Q: How can a helical binder grip a site where greasy side chains lie among lysines and arginines? The target is acyl-coenzyme A thioesterase 13 from Caenogastropoda.

Target: MPHKAARALEIMRAFAKKRISSGRFDSAVLSKAIITGGSEGHVKCKIPVTPELLNGIGTLHGGAVATMVDSVSTWALVSVGKNVPGVSVDLSISFMKAANPGDTVVVEARVSHLGRRLAFLNVDVTSRSTGSLLAQGRHTKFVGGLGEKKNSTESSSTC

Starting binder: SEENQKKINKIYVELALEKMDILENRKDLEELEKLKKRMKKKIKKVAGGDKKLEKEMMALLEEAEQQIYEAMN

Structure prediction before any mutation:
Amino acid sequence: MPHKAARALEIMRAFAKKRISSGRFDSAVLSKAIITGGSEGHVKCKIPVTPELLNGIGTLHGGAVATMVDSVSTWALVSVGKNVPGVSVDLSISFMKAANPGDTVVVEARVSHLGRRLAFLNVDVTSRSTGSLLAQGRHTKFVGGLGEKKNSTESSSTC
Amino acid sequence: SEENQKKINKIYVELALEKMDILENRKDLEELEKLKKRMKKKIKKVAGGDKKLEKEMMALLEEAEQQIYEAMN
Repeated sequence: MPHKAARALEIMRAFAKKRISSGRFDSAVLSKAIITGGSEGHVKCKIPVTPELLNGIGTLHGGAVATMVDSVSTWALVSVGKNVPGVSVDLSISFMKAANPGDTVVVEARVSHLGRRLAFLNVDVTSRSTGSLLAQGRHTKFVGGLGEKKNSTESSSTC
Repeated sequence: SEENQKKINKIYVELALEKMDILENRKDLEELEKLKKRMKKKIKKVAGGDKKLEKEMMALLEEAEQQIYEAMN
């Protein structure tokens, strides 16, 4: 359905732009991100490995990778369901290979399952120059409770 | 038609973004009412007198409103 894919992509582009322009934490990592494609619950972007994203040994900082996984998977999530970014309850990253300065990473995220309360998201981070898999992420977000009359501490994953 | 689908998609996208704004910023029922008035006016303008198209876009607004209202309560 090309119309549904197009509107999903438009939502993800607008959401990403709004978040990046707000100047909050994730915009420092994603300021030069370019969404290159997507569809409902699926987004692909490229992010240059700039000097401010490097760790002390001169490779892409693991924390920057974690931020990419967190934010880009959330872009995929807002394109489906209730169109809400949710709250993280789990973020897991396997680091397989370092990204070098001057490279560009390709970050591809998918909604693997969207339930009433939980969204399960997967992310692959690859080198554009070599095609090598650099990291894989799994991200679980709470998307329920908004509109579910729950008067409990479960409303926040940080409690 | 393809042109009508583009108009519907434009309204759908805007409603999705407004829904996120209201819920993330914990805006109240007054802000929801302002959104409803603004979007009804925009839907009528975009529909340009096409009653079937207008009805379809108004249904999107009603769904978004219901989702926001349920999330606020």

A: It has to cover nonpolar surface while accommodating the charges around it. All structures and outcomes here are computed, not measured. Swaps are in the binder, and the residues they touch are the target's.

Q: Take K19Y with A71N. Lys19, in helix 1, hydrogen-bonds to Asn83 and the Lys82 backbone; Ala71, in helix 3, touches Leu146.

A: Predicted affinity is lower. Tyr19 rests against Lys82 and Val84, and Asn71 against Gly145. Losing the hydrogen bonds may be the cost.

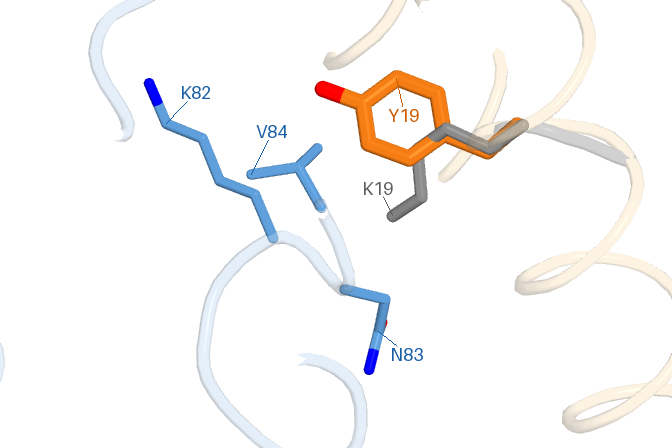
K19Y near target Lys82, Asn83 and Val84, with the old side chain gray, the new orange and target residues blue. Here and below, any dashes link polar atoms that lie close in one sampled model; the description keeps to bonds found in a majority of the models.

Q: What about D21E and E70Q? Asp21 forms a salt bridge with Lys18, and Glu70 grazes Leu146.

A: Predicted binding is essentially unchanged, so neither is kept. Glu21 preserves the bridge, Gln70 meets Gly147, and binder Asn9 loses its hydrogen bond to the His3 backbone.

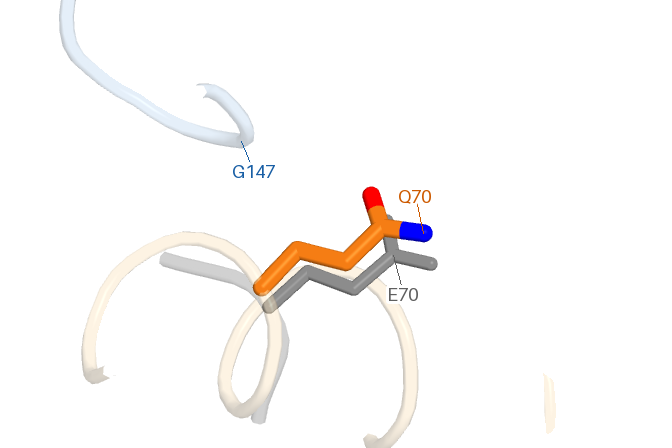
E70Q beside target Gly147.

Q: And Y12N with M20L? In helix 1, Tyr12 lies against Arg7 and Ile11, and Met20 against Phe15, Val78 and Asn83.

A: This mutant ranks far worse and cannot be placed reliably. Either swap may disrupt the nonpolar packing.

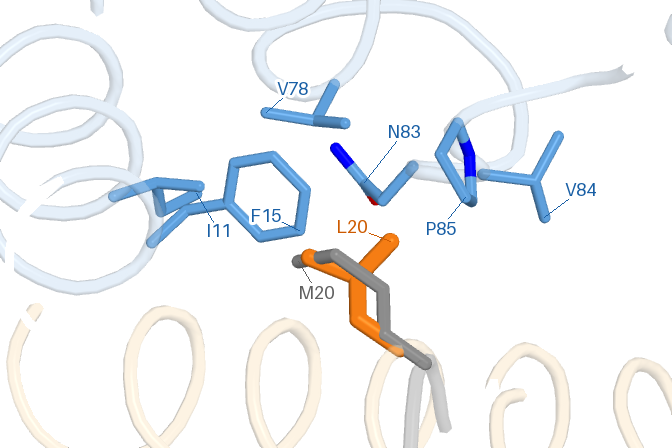
M20L near target Phe15, Val78 and Asn83.

Q: Q5K and E70R? Gln5 touches His3, while Glu70 skims Leu146.

A: The calculation disfavors them. Neither new side chain holds a contact, plausibly because positive charge suits this basic site poorly.

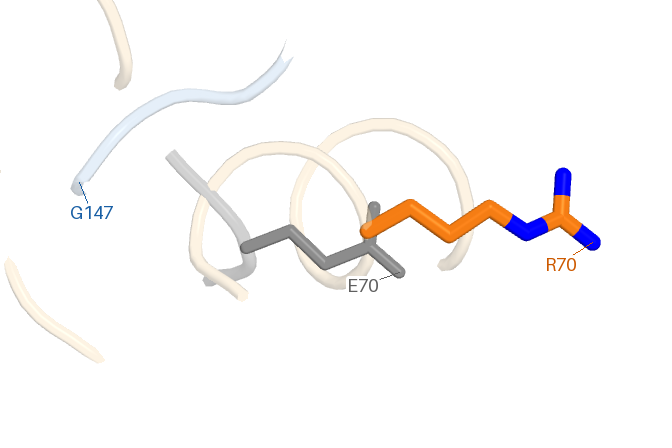
E70R beside target Gly147.

Q: V13E with A71N? Val13 sits against Arg7, Glu10 and Ile11, and Ala71 against Leu146.

A: Predicted binding is greatly reduced, with no dependable pose. A71N appeared in a milder loss earlier, so suspicion falls on placing an acid beside target Glu10 and Ile11.

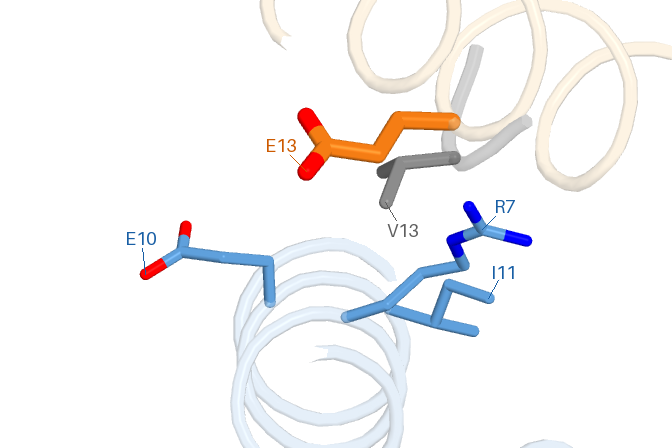
V13E near target Arg7, Glu10 and Ile11.

Q: Y12L and D21N? Tyr12 covers Arg7 and Ile11; Asp21 pairs with Lys18.

A: The mutant ranks worse, and its placement is uncertain. Removing the ring, the charge or both could be responsible.

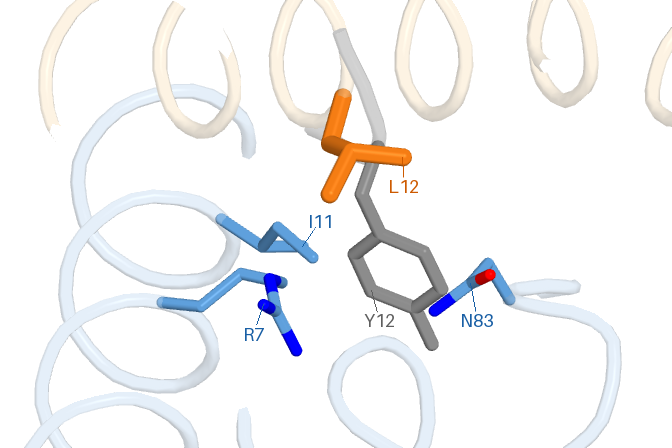
Y12L near target Arg7, Ile11 and Asn83.

Q: A16V with M20I? Ala16 touches Ile11 and Asn83; Met20 touches Phe15, Val78 and Asn83.

A: Predicted affinity is higher, making this the running best. Val16 keeps alanine's partners, and Ile20 meets Phe15 and Pro85. The binder shifts: its Leu17 reaches Phe15, its Val13 leaves Arg7, and its Asn9 loses the His3 backbone bond. The branched side chains probably fit the nonpolar patch more snugly, though their contributions cannot be separated.

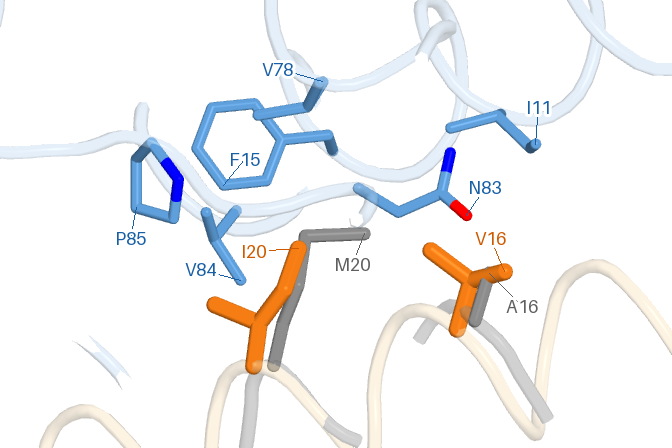
M20I and A16V near target Ile11, Phe15, Asn83 and Pro85.

Q: Y12H and L17V? Tyr12 rests on Arg7 and Ile11, and Leu17 on Ala14 and Phe15.

A: They rank about level with the running best, which stays. His12 retains only Arg7, Val17 touches Ala14 and Lys18, and binder Asp21 settles against Lys18. The new contacts may offset those lost.

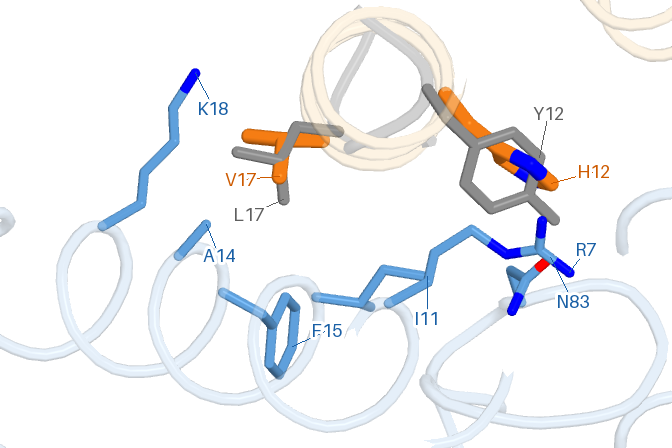
L17V and Y12H near target Arg7, Ile11, Ala14, Phe15 and Lys18.

Q: I8V with A71M? Ile8 brushes Arg7, and Ala71 now grazes Gly147 and Glu148.

A: Predicted affinity hardly moves, and neither is kept. Val8 remains marginal, while Met71 reaches Leu146 without evident benefit.

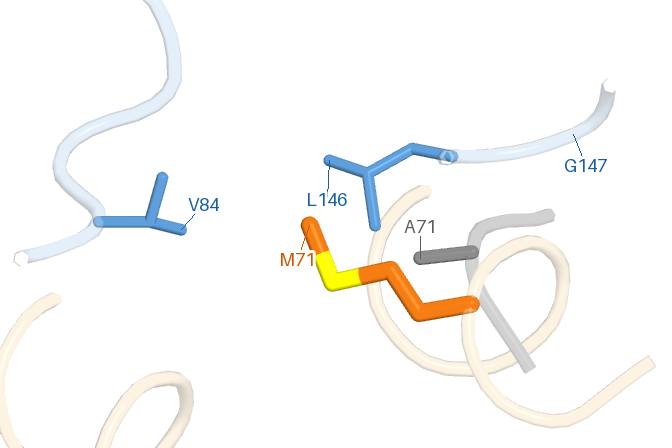
A71M near target Val84, Leu146 and Gly147.

Q: V13F and L23M? Val13 nestles against Glu10 and Ile11; Leu23 just reaches Leu146 and Gly147.

A: The pair is strongly disfavored, and no reliable pose emerges. A phenyl ring may be too bulky for valine's space, although Met23 is not cleared.

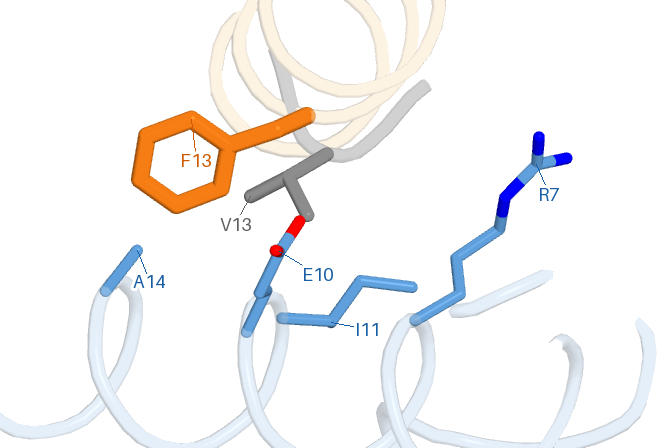
V13F near target Arg7, Glu10, Ile11 and Ala14.

Q: N9D with Q67E? Asn9 hydrogen-bonds to Arg7, and Gln67, in helix 3, has no lasting contact.

A: Predicted binding is improved, and both swaps join the running best. Asp9 forms a salt bridge with Arg7 and a hydrogen bond with His3. Glu67 lies against Lys82, and binder Ala71 regains Leu146 as the pose shifts. Added negative charge probably complements the basic surface, but neither swap is tested alone.

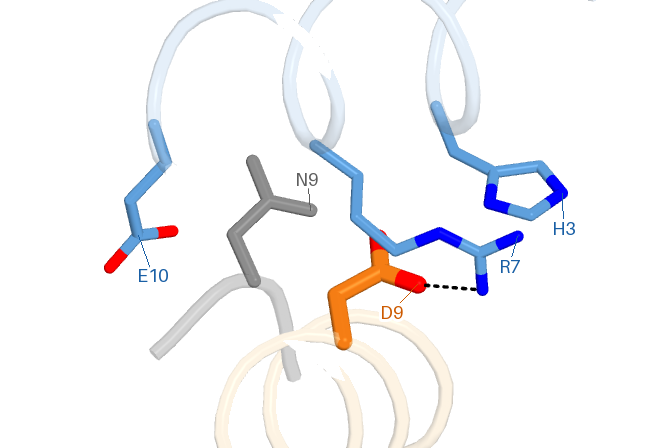
N9D near target His3, Arg7 and Glu10.

Q: I22M and R26G? Neither Ile22, in helix 1, nor Arg26, in the following loop, steadily touches the target.

A: The ranking is about the same, so the running best stands. Both stay off the interface, which may explain the tolerance, though binder Glu24 loses its contact with Pro85.

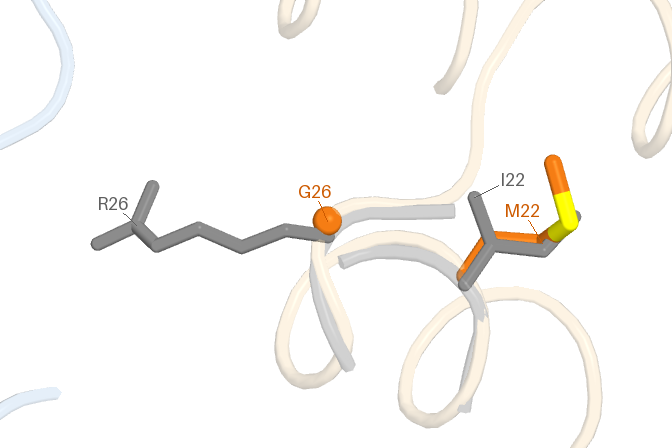
I22M and R26G, with no target residue close enough to draw.

Q: Q5E with R26L? Gln5 leans on His3, and Arg26 has no regular partner.

A: Predicted binding is reduced. Glu5 still touches His3 and Leu26 stays clear, so the contacts do not explain the loss.

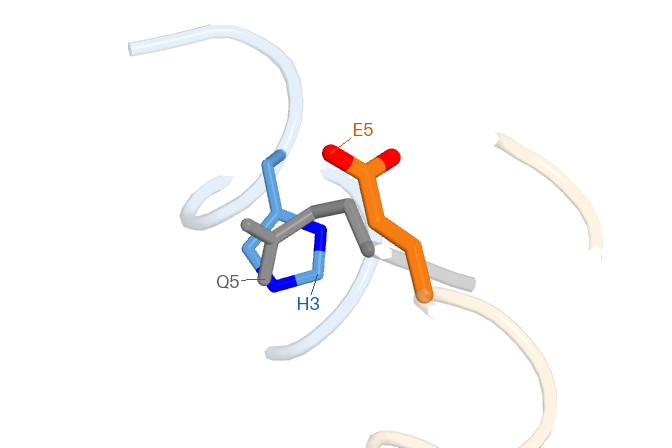
Q5E beside target His3.

Q: L17N and E24T? Leu17 covers Ala14 and Phe15; Glu24, late in helix 1, bridges to Arg19 and touches Pro85.

A: Predicted affinity is much lower, and the pose becomes unreliable. The mutant gives up both a nonpolar side chain and a charge partner, and either could matter.

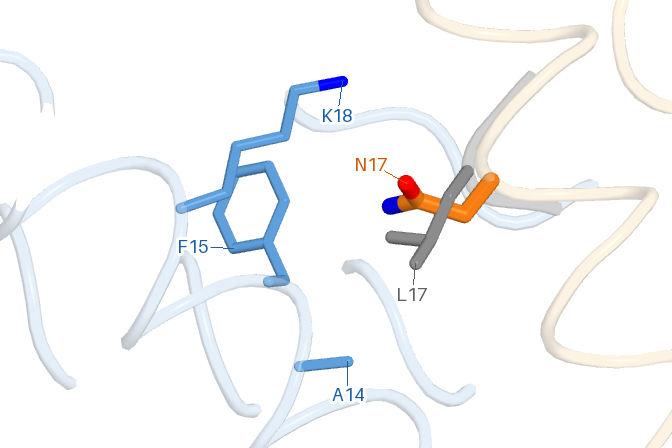
L17N, laid onto the earlier design's pose, near target Ala14, Phe15 and Lys18.

Q: D9E with V13H? Asp9 engages His3 and Arg7, while Val13 contacts Glu10 and Ile11.

A: This ranks far worse, without a trustworthy placement. Histidine, like glutamate and phenylalanine, is larger than valine, suggesting limited room at 13. The longer acid at 9 may also fit poorly.

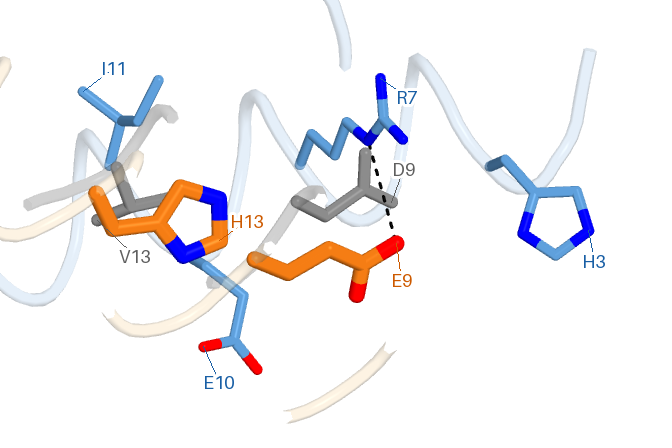
V13H and D9E near target His3, Arg7, Glu10 and Ile11.

Q: E63I and A71P, both in helix 3? Glu63 forms a salt bridge with Lys149, and Ala71 touches Leu146.

A: The calculation disfavors this mutant. Neither new residue holds a contact, the pose shifts, and binder Glu67 leaves Lys82. Isoleucine cannot pair with a charge, and proline may distort the helix end.

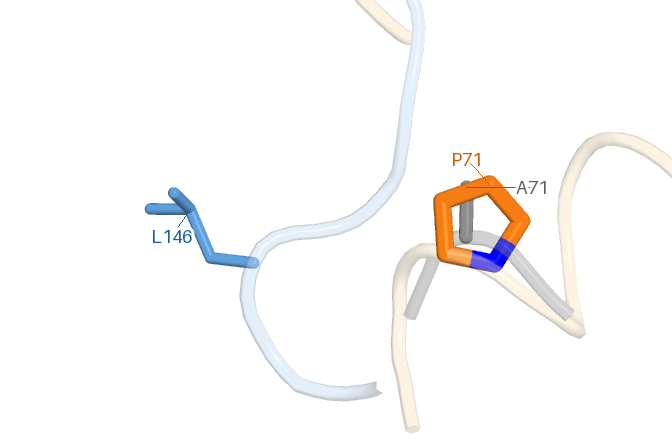
A71P beside target Leu146.

Q: E24K with E67G? Glu24 meets Arg19 and Pro85; Glu67 meets Lys82.

A: Predicted binding drops sharply, leaving no credible pose. Lys24 would likely repel target Arg19, while glycine removes another acid and may loosen helix 3.

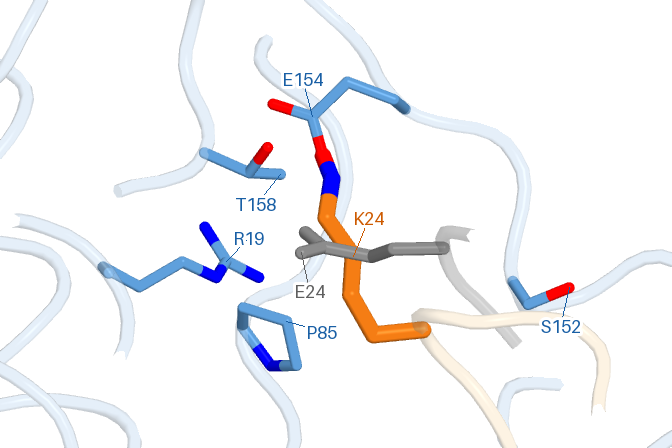
E24K near target Arg19 and Pro85.

Q: D21E and E24M? Asp21 now only brushes Lys18, while Glu24 pairs with Arg19 and rests on Pro85.

A: Predicted affinity is far lower, with the placement unresolved. D21E was tolerated in an earlier design, which points toward the lost Arg19 salt bridge without proving it.

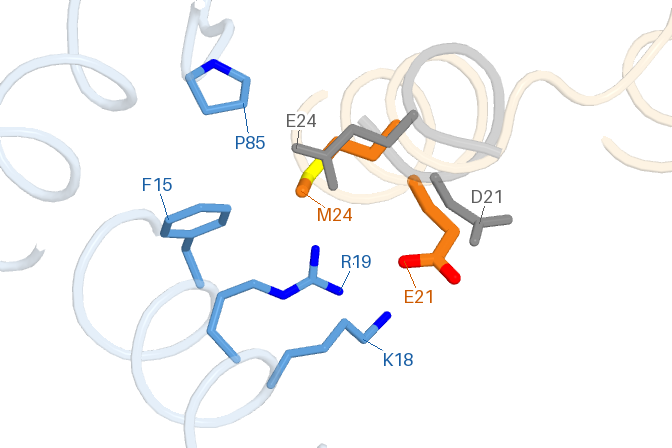
E24M and D21E near target Phe15, Lys18, Arg19 and Pro85.

Q: Which design comes out best overall?

A: The one carrying A16V, M20I, N9D and Q67E. It ranks far better than the start, and its interface is predicted with confidence.

Final binder: SEENQKKIDKIYVELVLEKIDILENRKDLEELEKLKKRMKKKIKKVAGGDKKLEKEMMALLEEAEQEIYEAMN

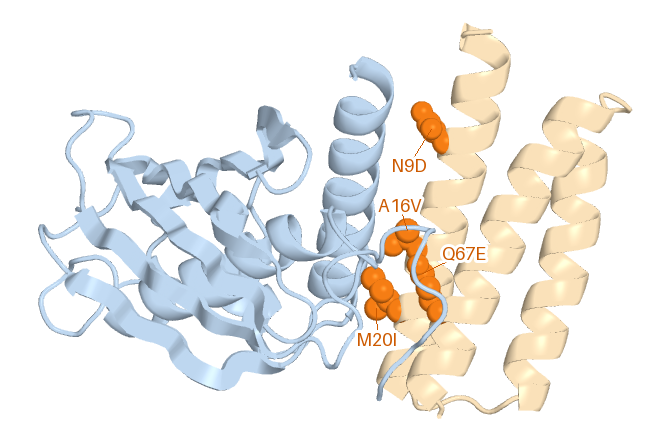
The final complex, with the target pale blue, the binder pale orange and side chains that differ from the start as orange spheres.

Q: What does this target want from a binder?

A: The predictions favor a nonpolar stripe on helix 1: compact Val13 and Val16 against target Ile11, with Leu17 and Ile20 against Phe15. A ring seems useful at 12, where tyrosine covers Arg7 and Ile11 and hydrogen-bonds to Asn83. Binder Lys19 adds a hydrogen bond to the Lys82 backbone.

Around that stripe, they favor acids facing the target's bases: Asp9 at Arg7, Glu24 at Arg19, Glu63 at Lys149, and Glu67 and Glu70 at Lys82. Extra acid is not always rewarded, as the Q5E mutant shows.

They argue against larger residues at 13, losing the acid at 24, positive charge at 5 and 70, and proline at 71. Because the swaps come in pairs, each of these single-position lessons remains an inference.